The surface this nanobody covered was largely greasy: a stretch of helix, the neighboring strands and the loops around them, rich in leucine, isoleucine and aromatic side chains. It belongs to a bacteriophage minor capsid protein from Weissella bombi, and the sequence may represent just one domain.

Target sequence: MTDKPSIALFPIPGGRTTVQYFNGTKEMDFAWQLMVQEESPQDTAAIMWAIYGALTDENLVLDSTDDSFEFNYMTPNQPELEGEKNNMTVWSLSGTANLTI

Starting nanobody: QVQLAESGGGLVQPGGSLRLSCSASGGSSGIILEGWYRQAPGKQRELVASILSILPGITNYADSVKGRFTISRDNVEKRVYLEMNNLKPEDTAVYYCNANSPVGEYWGQGTQVTVSS

Structure prediction before any mutation:
Amino acid sequence: MTDKPSIALFPIPGGRTTVQYFNGTKEMDFAWQLMVQEESPQDTAAIMWAIYGALTDENLVLDSTDDSFEFNYMTPNQPELEGEKNNMTVWSLSGTANLTI
Amino acid sequence: QVQLAESGGGLVQPGGSLRLSCSASGGSSGIILEGWYRQAPGKQRELVASILSILPGITNYADSVKGRFTISRDNVEKRVYLEMNNLKPEDTAVYYCNANSPVGEYWGQGTQVTVSS
């Protein structure tokens, strides 16, 4: 990922239980980070803002087919320019996914 | 538990084509980024192609496969494809499907692709 166009998503620390229900299920936040790297600063920014738009869409649904968890909502932070590295522009986007488990 | 399953591997002559498919079962929601990796004997696993599940027009390719391989996603069937054209002996490897979500990363068990005359 150091000198080539790339996208990466990974979990980060910061998850926590937000709601506990009587039946033992709970809502939990899972913290994540997404990074985009491209040669063109304009393209990198455009990709990242498109991703932010998709993640903030009120109709966003990430369904589960076996009920092992249920996606509730996504709370992305605003995208940030990290800088330039190896002729690539790097942007990052972090946030939380709220799931019922 | 999310389970990824690859299909479409096999033996093909140089210059030939194959189409790999990856499906998820057992609770596949939450996936944001998907891709294909490959590992040849004695080599490290390497990225072949990736696709953003939430914006499938956004893809990345390894330099060695650009112009020959195409990653795509069927959002209705929730399947990821790798169309491999003009195959070369150096493409011989086990190909793995990969998926990433806010809660974790998932891998398939792999499918063998062999390019030999």

All structures and binding effects here were computed rather than measured, and they may be mistaken. Residues are numbered sequentially along each chain, not by an antibody scheme. Every mutation was in one of the nanobody's three binding loops, CDR1, CDR2 and CDR3, and each candidate was built from and compared with the current lead, initially the starting design.

The first candidate combined Ser29 to Phe in CDR1 with Val103 to Ile and Glu105 to Gln in CDR3. Ser29 had grazed the target's Asp63 and Phe69, Val103 had rested on its Phe30, and Glu105 had no steady partner. This design was predicted to bind more tightly and became the current lead. Phe29 settled among the target's Leu62, Phe69, Phe71, Ala97 and Leu99, while Ile103 added Phe69 and Leu99 to its neighbors. Gln105 hydrogen-bonded to the backbone of the target's Leu9 and lay against Phe10 and Pro11. Burying more greasy surface probably helped, though no single mutation could be credited.

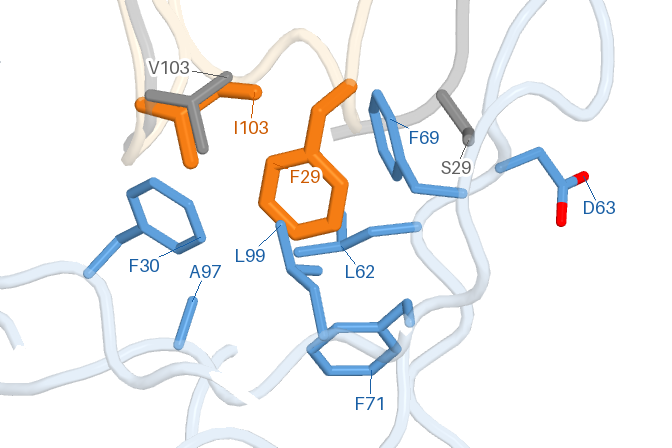
Ser29 to Phe and Val103 to Ile near the target's Phe30, Phe69 and Phe71, with old side chains in gray, new ones in orange and target residues in blue. Throughout, dashed lines are the polar contacts of just the one model drawn; some don't hold up in repeat predictions, and the text doesn't count them.

Next came Phe29 to Ser and Ile103 to Phe, changing two residues that shared the target's Phe69 and Leu99. The prediction was weaker binding. Ser29 held on to Phe69 alone, Phe103 reached nothing beyond what isoleucine had, and the nanobody's Gln105 left the target's Phe10 and Pro11. The thinner packing may explain the loss, but either mutation could have been responsible.

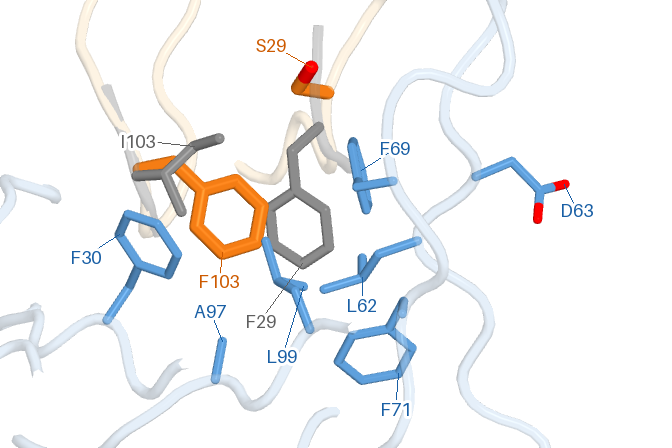
Phe29 to Ser and Ile103 to Phe beside the target's Phe30, Phe69 and Leu99.

Another candidate carried Gly30 to Leu, Ile58 to Leu and Ile103 to Pro. Gly30 had shared a backbone hydrogen bond with the target's Asp63, Ile58 had touched its Ile47, and Ile103 its Phe30, Phe69 and Leu99. It was predicted to bind more weakly. Leu30 reached the target's patch around Phe71, but the nanobody's Phe29 lost Phe69 and its Ser28 lost backbone bonds to Thr65. Leu58 shifted to the target's Ile7, and Pro103 kept only Phe30. The new packing apparently did not repay what it displaced.

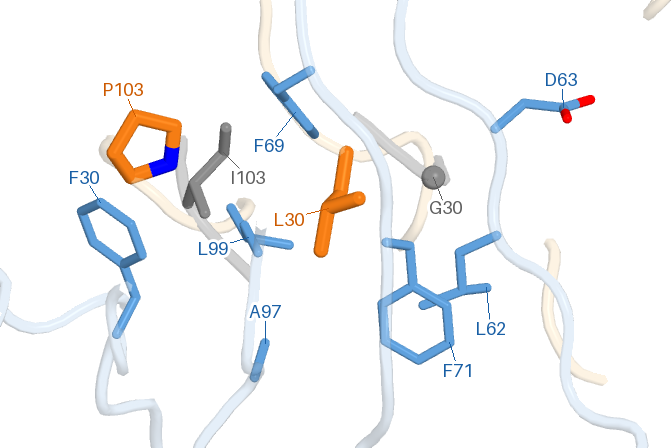
Gly30 to Leu and Ile103 to Pro with the target's Phe30, Asp63, Phe69 and Phe71.

Ile54 to Gln, Ser101 to Arg and Gln105 to Arg were tried together. Ile54 had leaned on the target's Leu55, Ser101 had brushed its Leu9, and Gln105 had bonded to that leucine's backbone. Predicted binding was far weaker, and the nanobody could not be placed reliably. Long, charged arginines and a polar glutamine may have suited these greasy spots poorly.

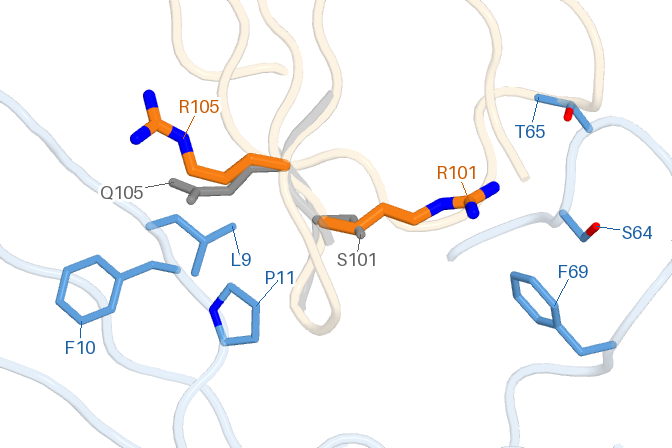
Gln105 to Arg and Ser101 to Arg, laid onto the lead's pose near the target's Leu9, Phe10 and Pro11.

Gly30 to Leu then appeared with Pro102 to Leu and Ile103 to Asp. Gly30 had bonded to the target's Asp63, Pro102 had sat against its Trp32 and Ala97, and Ile103 against its Phe30, Phe69 and Leu99. This candidate was expected to bind much more weakly, with no dependable arrangement of the complex. Burying an aspartate among hydrophobic residues is costly, which made it one plausible culprit.

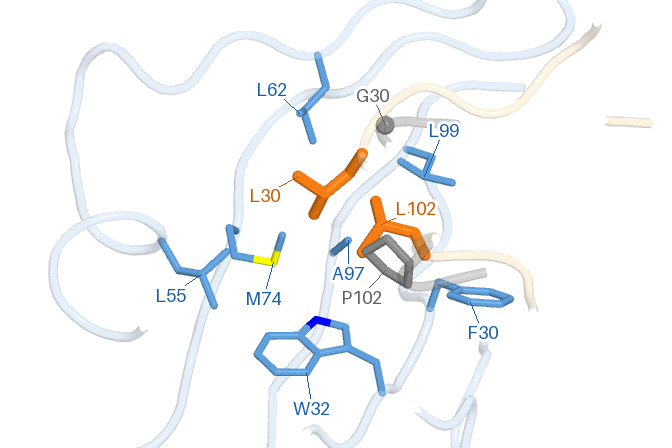
Pro102 to Leu and Gly30 to Leu near the target's Trp32, Leu62 and Ala97.

The following candidate joined Ile32 to Phe, Leu33 to Glu and Pro102 to Glu. On the target, Ile32 had touched Leu9 and Leu62, Leu33 had covered Ile7 through Leu9, and Pro102 had met Trp32 and Ala97. Modelled binding weakened sharply, leaving no trustworthy structure. The glutamates probably brought charge to places with little to balance it.

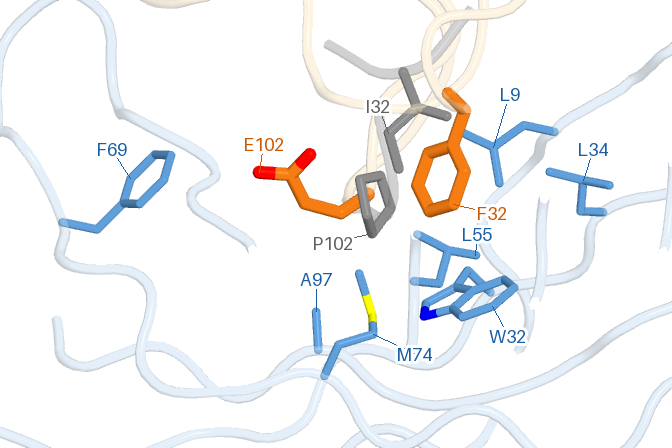
Ile32 to Phe and Pro102 to Glu, superimposed on the lead's pose beside the target's Leu9, Trp32 and Ala97.

In CDR3, Asn100 to Lys was paired with Ile103 to Phe. Asn100 had lain against the target's Leu9, and Ile103 against its Phe30, Phe69 and Leu99. The pair was predicted to bind far more weakly and gave no clear binding position. An earlier candidate with Phe103 had still docked, so suspicion fell on the lysine, although it was never tested alone.

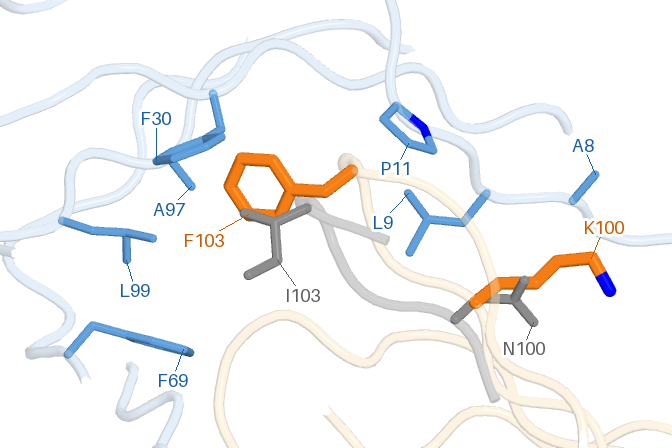
Ile103 to Phe and Asn100 to Lys, placed on the lead's pose near the target's Leu9, Phe30 and Phe69.

Gly26 to Tyr and Gly30 to Tyr replaced CDR1 glycines whose backbones had bonded to the target's Thr65 and Asp63, respectively. Much weaker binding was predicted. Tyr26 preserved its bond, while Tyr30 traded its own for packing on the target's Leu62 and Phe71. The nanobody's Ser28 moved from Thr65 to Phe69, and its Phe29 lost Leu99. Glycine permits backbone shapes that other residues resist, and the loop may have needed that freedom.

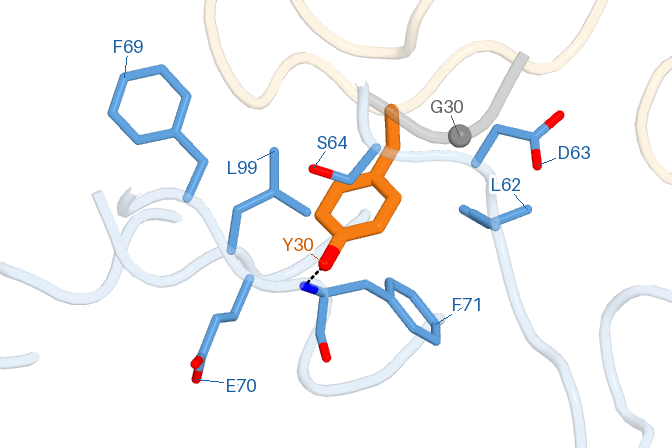
Gly30 to Tyr beside the target's Leu62, Asp63 and Phe71.

Phe29 to Met came with Leu52 to Met. Phe29 had occupied the target's patch around Phe69 and Phe71, and Leu52 had bridged its Ile7 and Ile51. Predicted binding stayed about the same, so the lead was kept. Met52 retained both partners, Met29 only skimmed the surface, and the nanobody's Asn60 gained a hydrogen bond to the backbone of the target's Pro5. Evidently the ring at position 29 was replaceable in this combination.

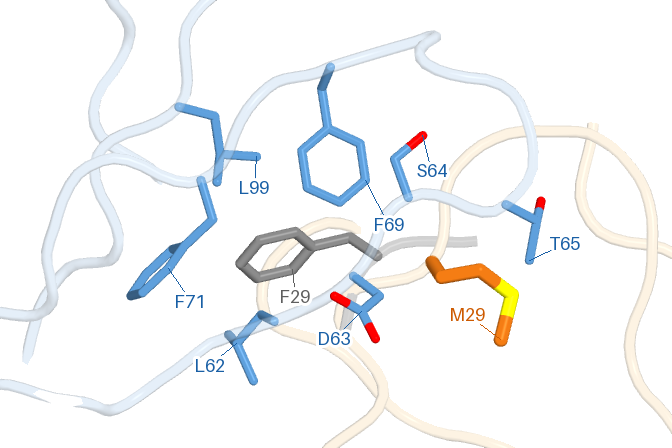
Phe29 to Met near the target's Leu62, Asp63, Phe69 and Phe71.

Leu52 to Tyr and Ile103 to Trp put larger rings where leucine had met the target's Ile7 and Ile51, and isoleucine its Phe30, Phe69 and Leu99. The candidate was computed to bind much more weakly, without a credible docked structure. The tryptophan may have been too bulky, or the tyrosine's hydroxyl awkward to bury.

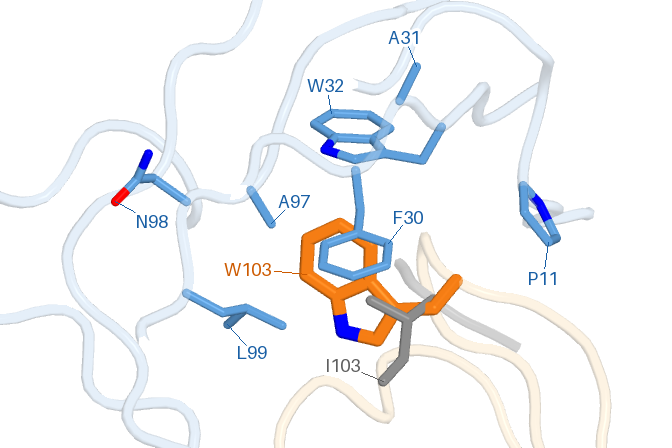
Ile103 to Trp, overlaid on the lead's pose near the target's Phe30, Trp32 and Leu99.

Ser28 to Asn, Gly30 to Trp and Ile54 to Trp followed. Ser28 had hydrogen-bonded to the target's Thr65, Gly30 to its Asp63, and Ile54 had touched its Leu55. Binding was predicted to be far weaker, and the model found no convincing fit. Crowding by the tryptophans was a possible cause.

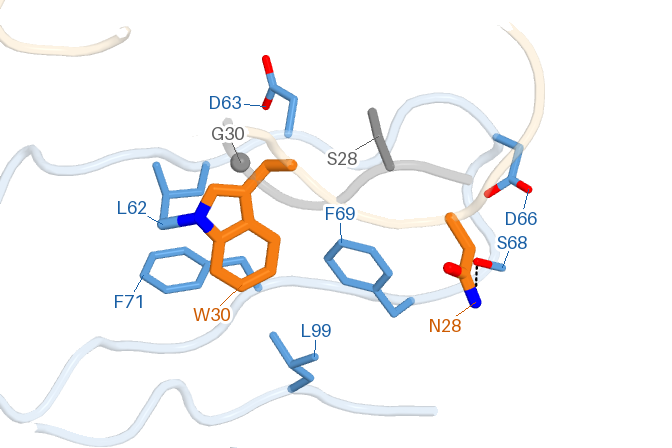
Ser28 to Asn and Gly30 to Trp near the target's Leu62, Asp63 and Phe69.

Phe29 to Ile was combined with Leu52 to Phe, again altering the residues facing the target's Phe69 patch and its Ile7 and Ile51. The prediction was essentially unchanged, and the lead stayed. Ile29 made only glancing contact, while Phe52 kept leucine's partners and added the target's Leu34. The nanobody's Glu46 also formed a salt bridge with the target's Lys4. These gains may have offset the lost packing at position 29.

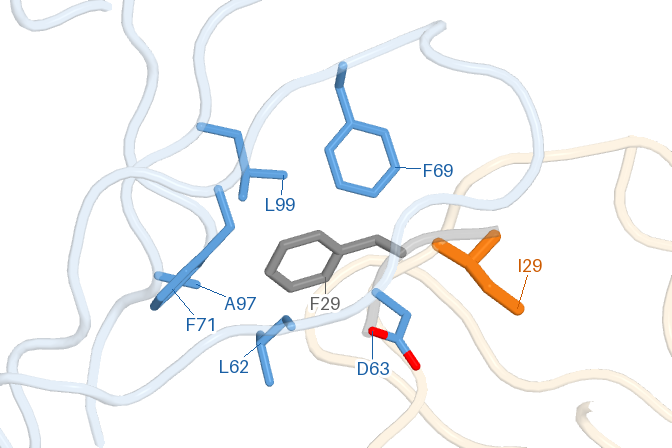
Phe29 to Ile with the target's Leu62, Phe69, Phe71 and Leu99.

A further candidate took Phe29 to Trp, Leu52 to Val and Ile103 to Pro. Phe29 and Ile103 had shared the target's Phe69 and Leu99, and Leu52 had spanned its Ile7 and Ile51. It was predicted to bind far more weakly, and its placement was unresolved. Shortening two hydrophobic side chains while enlarging another may have spoiled the fit.

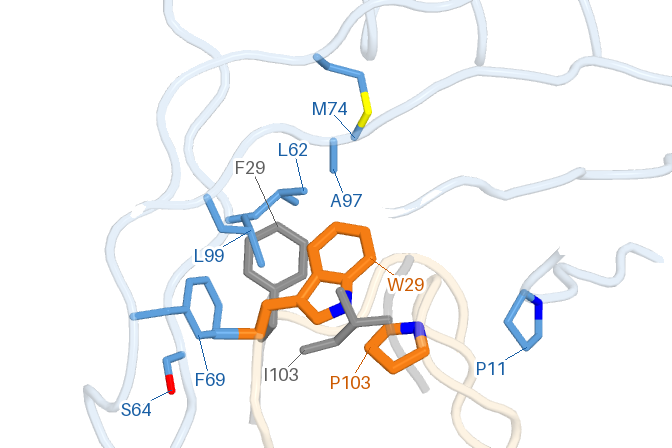
Phe29 to Trp and Ile103 to Pro near the target's Leu62, Phe69 and Leu99.

Phe29 to Ile returned alongside Pro102 to Trp. The old residues had lain on the target's Phe69 patch and on its Trp32 and Ala97, respectively. Weaker binding was predicted. Trp102 kept proline's partners and added the target's Leu62 and Met74, but Ile29 scarcely reached Phe69, and the nanobody's Ser28, Gly30 and Gln105 lost hydrogen bonds to the target's backbone. Since Ile29 had been tolerated with Phe52, the tryptophan may have pushed the loops out of place.

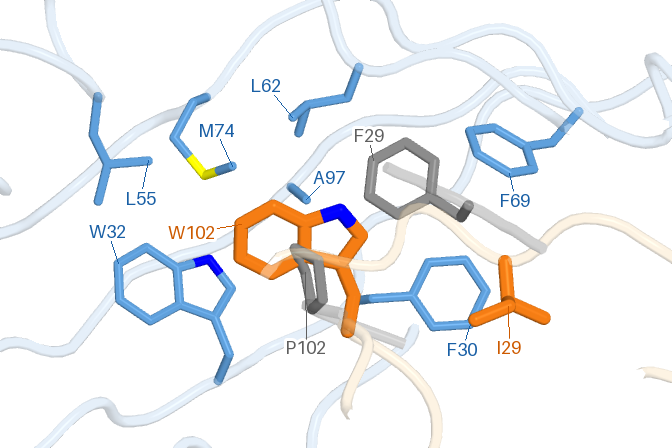
Pro102 to Trp and Phe29 to Ile near the target's Trp32, Leu62, Phe69 and Met74.

Ile32 to Ser was then tried with Leu55 to Ile. Ile32 had touched the target's Leu9 and Leu62, and the nanobody's Leu55 had rested on the target's helix at Ala50, Ile51 and Ala54. This candidate was predicted to bind more tightly and took over as the current lead. Ile55 kept the same partners and Ser32 only brushed Leu9, so direct contacts did not explain the gain. Elsewhere, the nanobody's Ser28 and Gly30 gave up backbone bonds to the target's Thr65 and Asp63. Its Gly26 now paired with the backbone of the target's Phe69, Val2 leaned on that residue, and Gln1 bonded to Ser68. The smaller serine may have let CDR1 resettle, though the mutations were not separated.

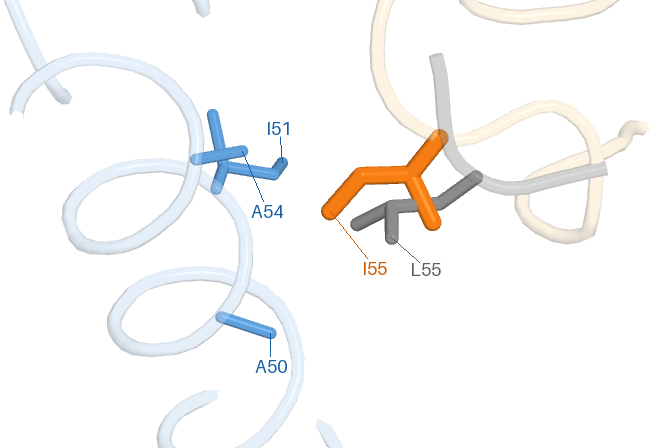
Leu55 to Ile against the target's Ala50, Ile51 and Ala54.

On this background came Gly30 to Leu and Ile58 to Leu. Gly30 now lay lightly against the target's Leu60, Phe71 and Met74, and Ile58 touched its Ile47 and Ile51. Predicted binding was much weaker. Leu30 pressed on Leu60 and Phe71, and Leu58 kept only Ile47. The nanobody's Val2, Gly26 and Ser28 lost their hold on the target's Phe69, suggesting again that a side chain at position 30 disturbed the loop.

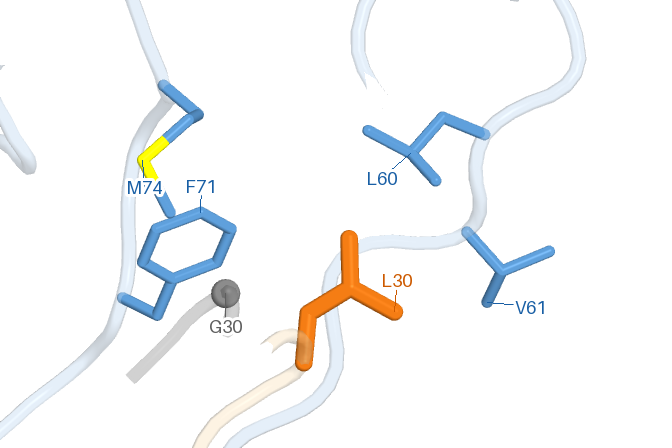
Gly30 to Leu beside the target's Leu60, Phe71 and Met74.

Leu33 to Tyr, Pro102 to Ser and Tyr106 to Gly were also tested. Leu33 had covered the target's Ile7 through Leu9, Pro102 had met its Trp32 and Ala97, and Tyr106 had grazed its Phe69. The result was predicted to bind far more weakly, with no reliable complex. Serine and glycine may have loosened CDR3, while the tyrosine may have fitted poorly against the strand.

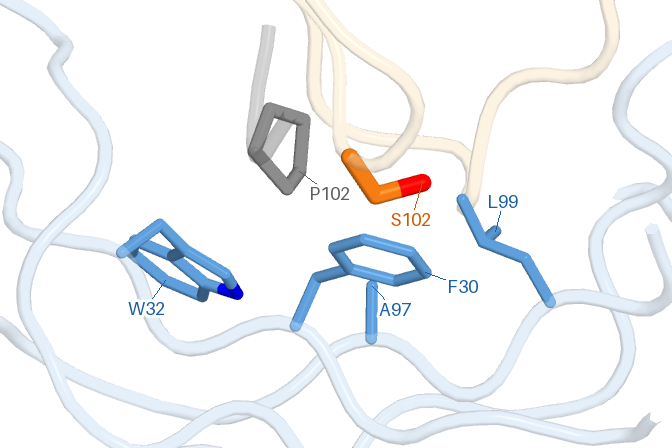
Pro102 to Ser, set onto the lead's pose near the target's Phe30, Trp32 and Ala97.

The best design overall carried Ser29 to Phe, Ile32 to Ser, Leu55 to Ile, Val103 to Ile and Glu105 to Gln. It was predicted to bind far more tightly than the starting nanobody, with moderate confidence in the modelled interface.

Final nanobody: QVQLAESGGGLVQPGGSLRLSCSASGGSFGISLEGWYRQAPGKQRELVASILSIIPGITNYADSVKGRFTISRDNVEKRVYLEMNNLKPEDTAVYYCNANSPIGQYWGQGTQVTVSS

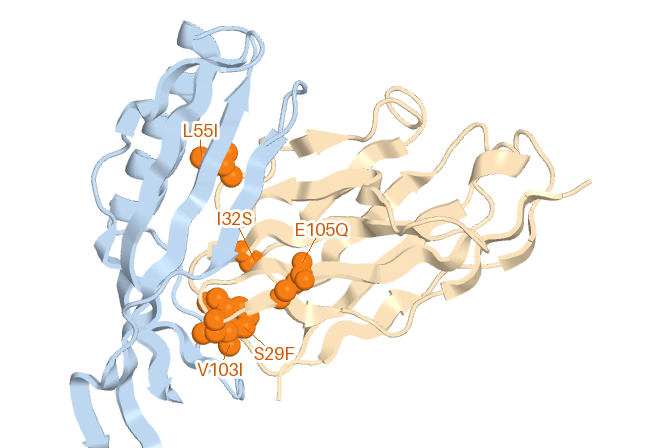
The whole final complex, with the target in pale blue, the nanobody in pale orange and side chains that differ from the start as orange spheres.

For this target, the predictions favor moderately sized hydrophobic side chains and close backbone pairing. In CDR1, Gly26 and Ser28 paired with the target's backbone at Phe69 and Phe71, Ile31 met its Leu9, Trp32, Leu55 and Met74, and Leu33 covered Ile7 through Leu9. The nanobody's Phe29 lay on Phe69 and Leu99, although methionine or isoleucine served alongside a change at position 52, and a small serine suited position 32. In CDR2, Leu52, Ile54, Ile55 and Ile58 coated the target's helix, with methionine or phenylalanine tolerated at 52 in those same pairings. In CDR3, Asn100 met the target's Leu9, Pro102 its Trp32 and Ala97, and Ile103 its Phe30 and Phe69. Charge found a place at the rim, where the nanobody's Asp63 paired with the target's Lys4.

The predictions favor keeping the nanobody's Gly30, Pro102 and Ile103, and avoiding new charges or tryptophans against the greasy surface. Because the mutations came in groups, these are patterns across candidates, and the effect of any one residue remains uncertain.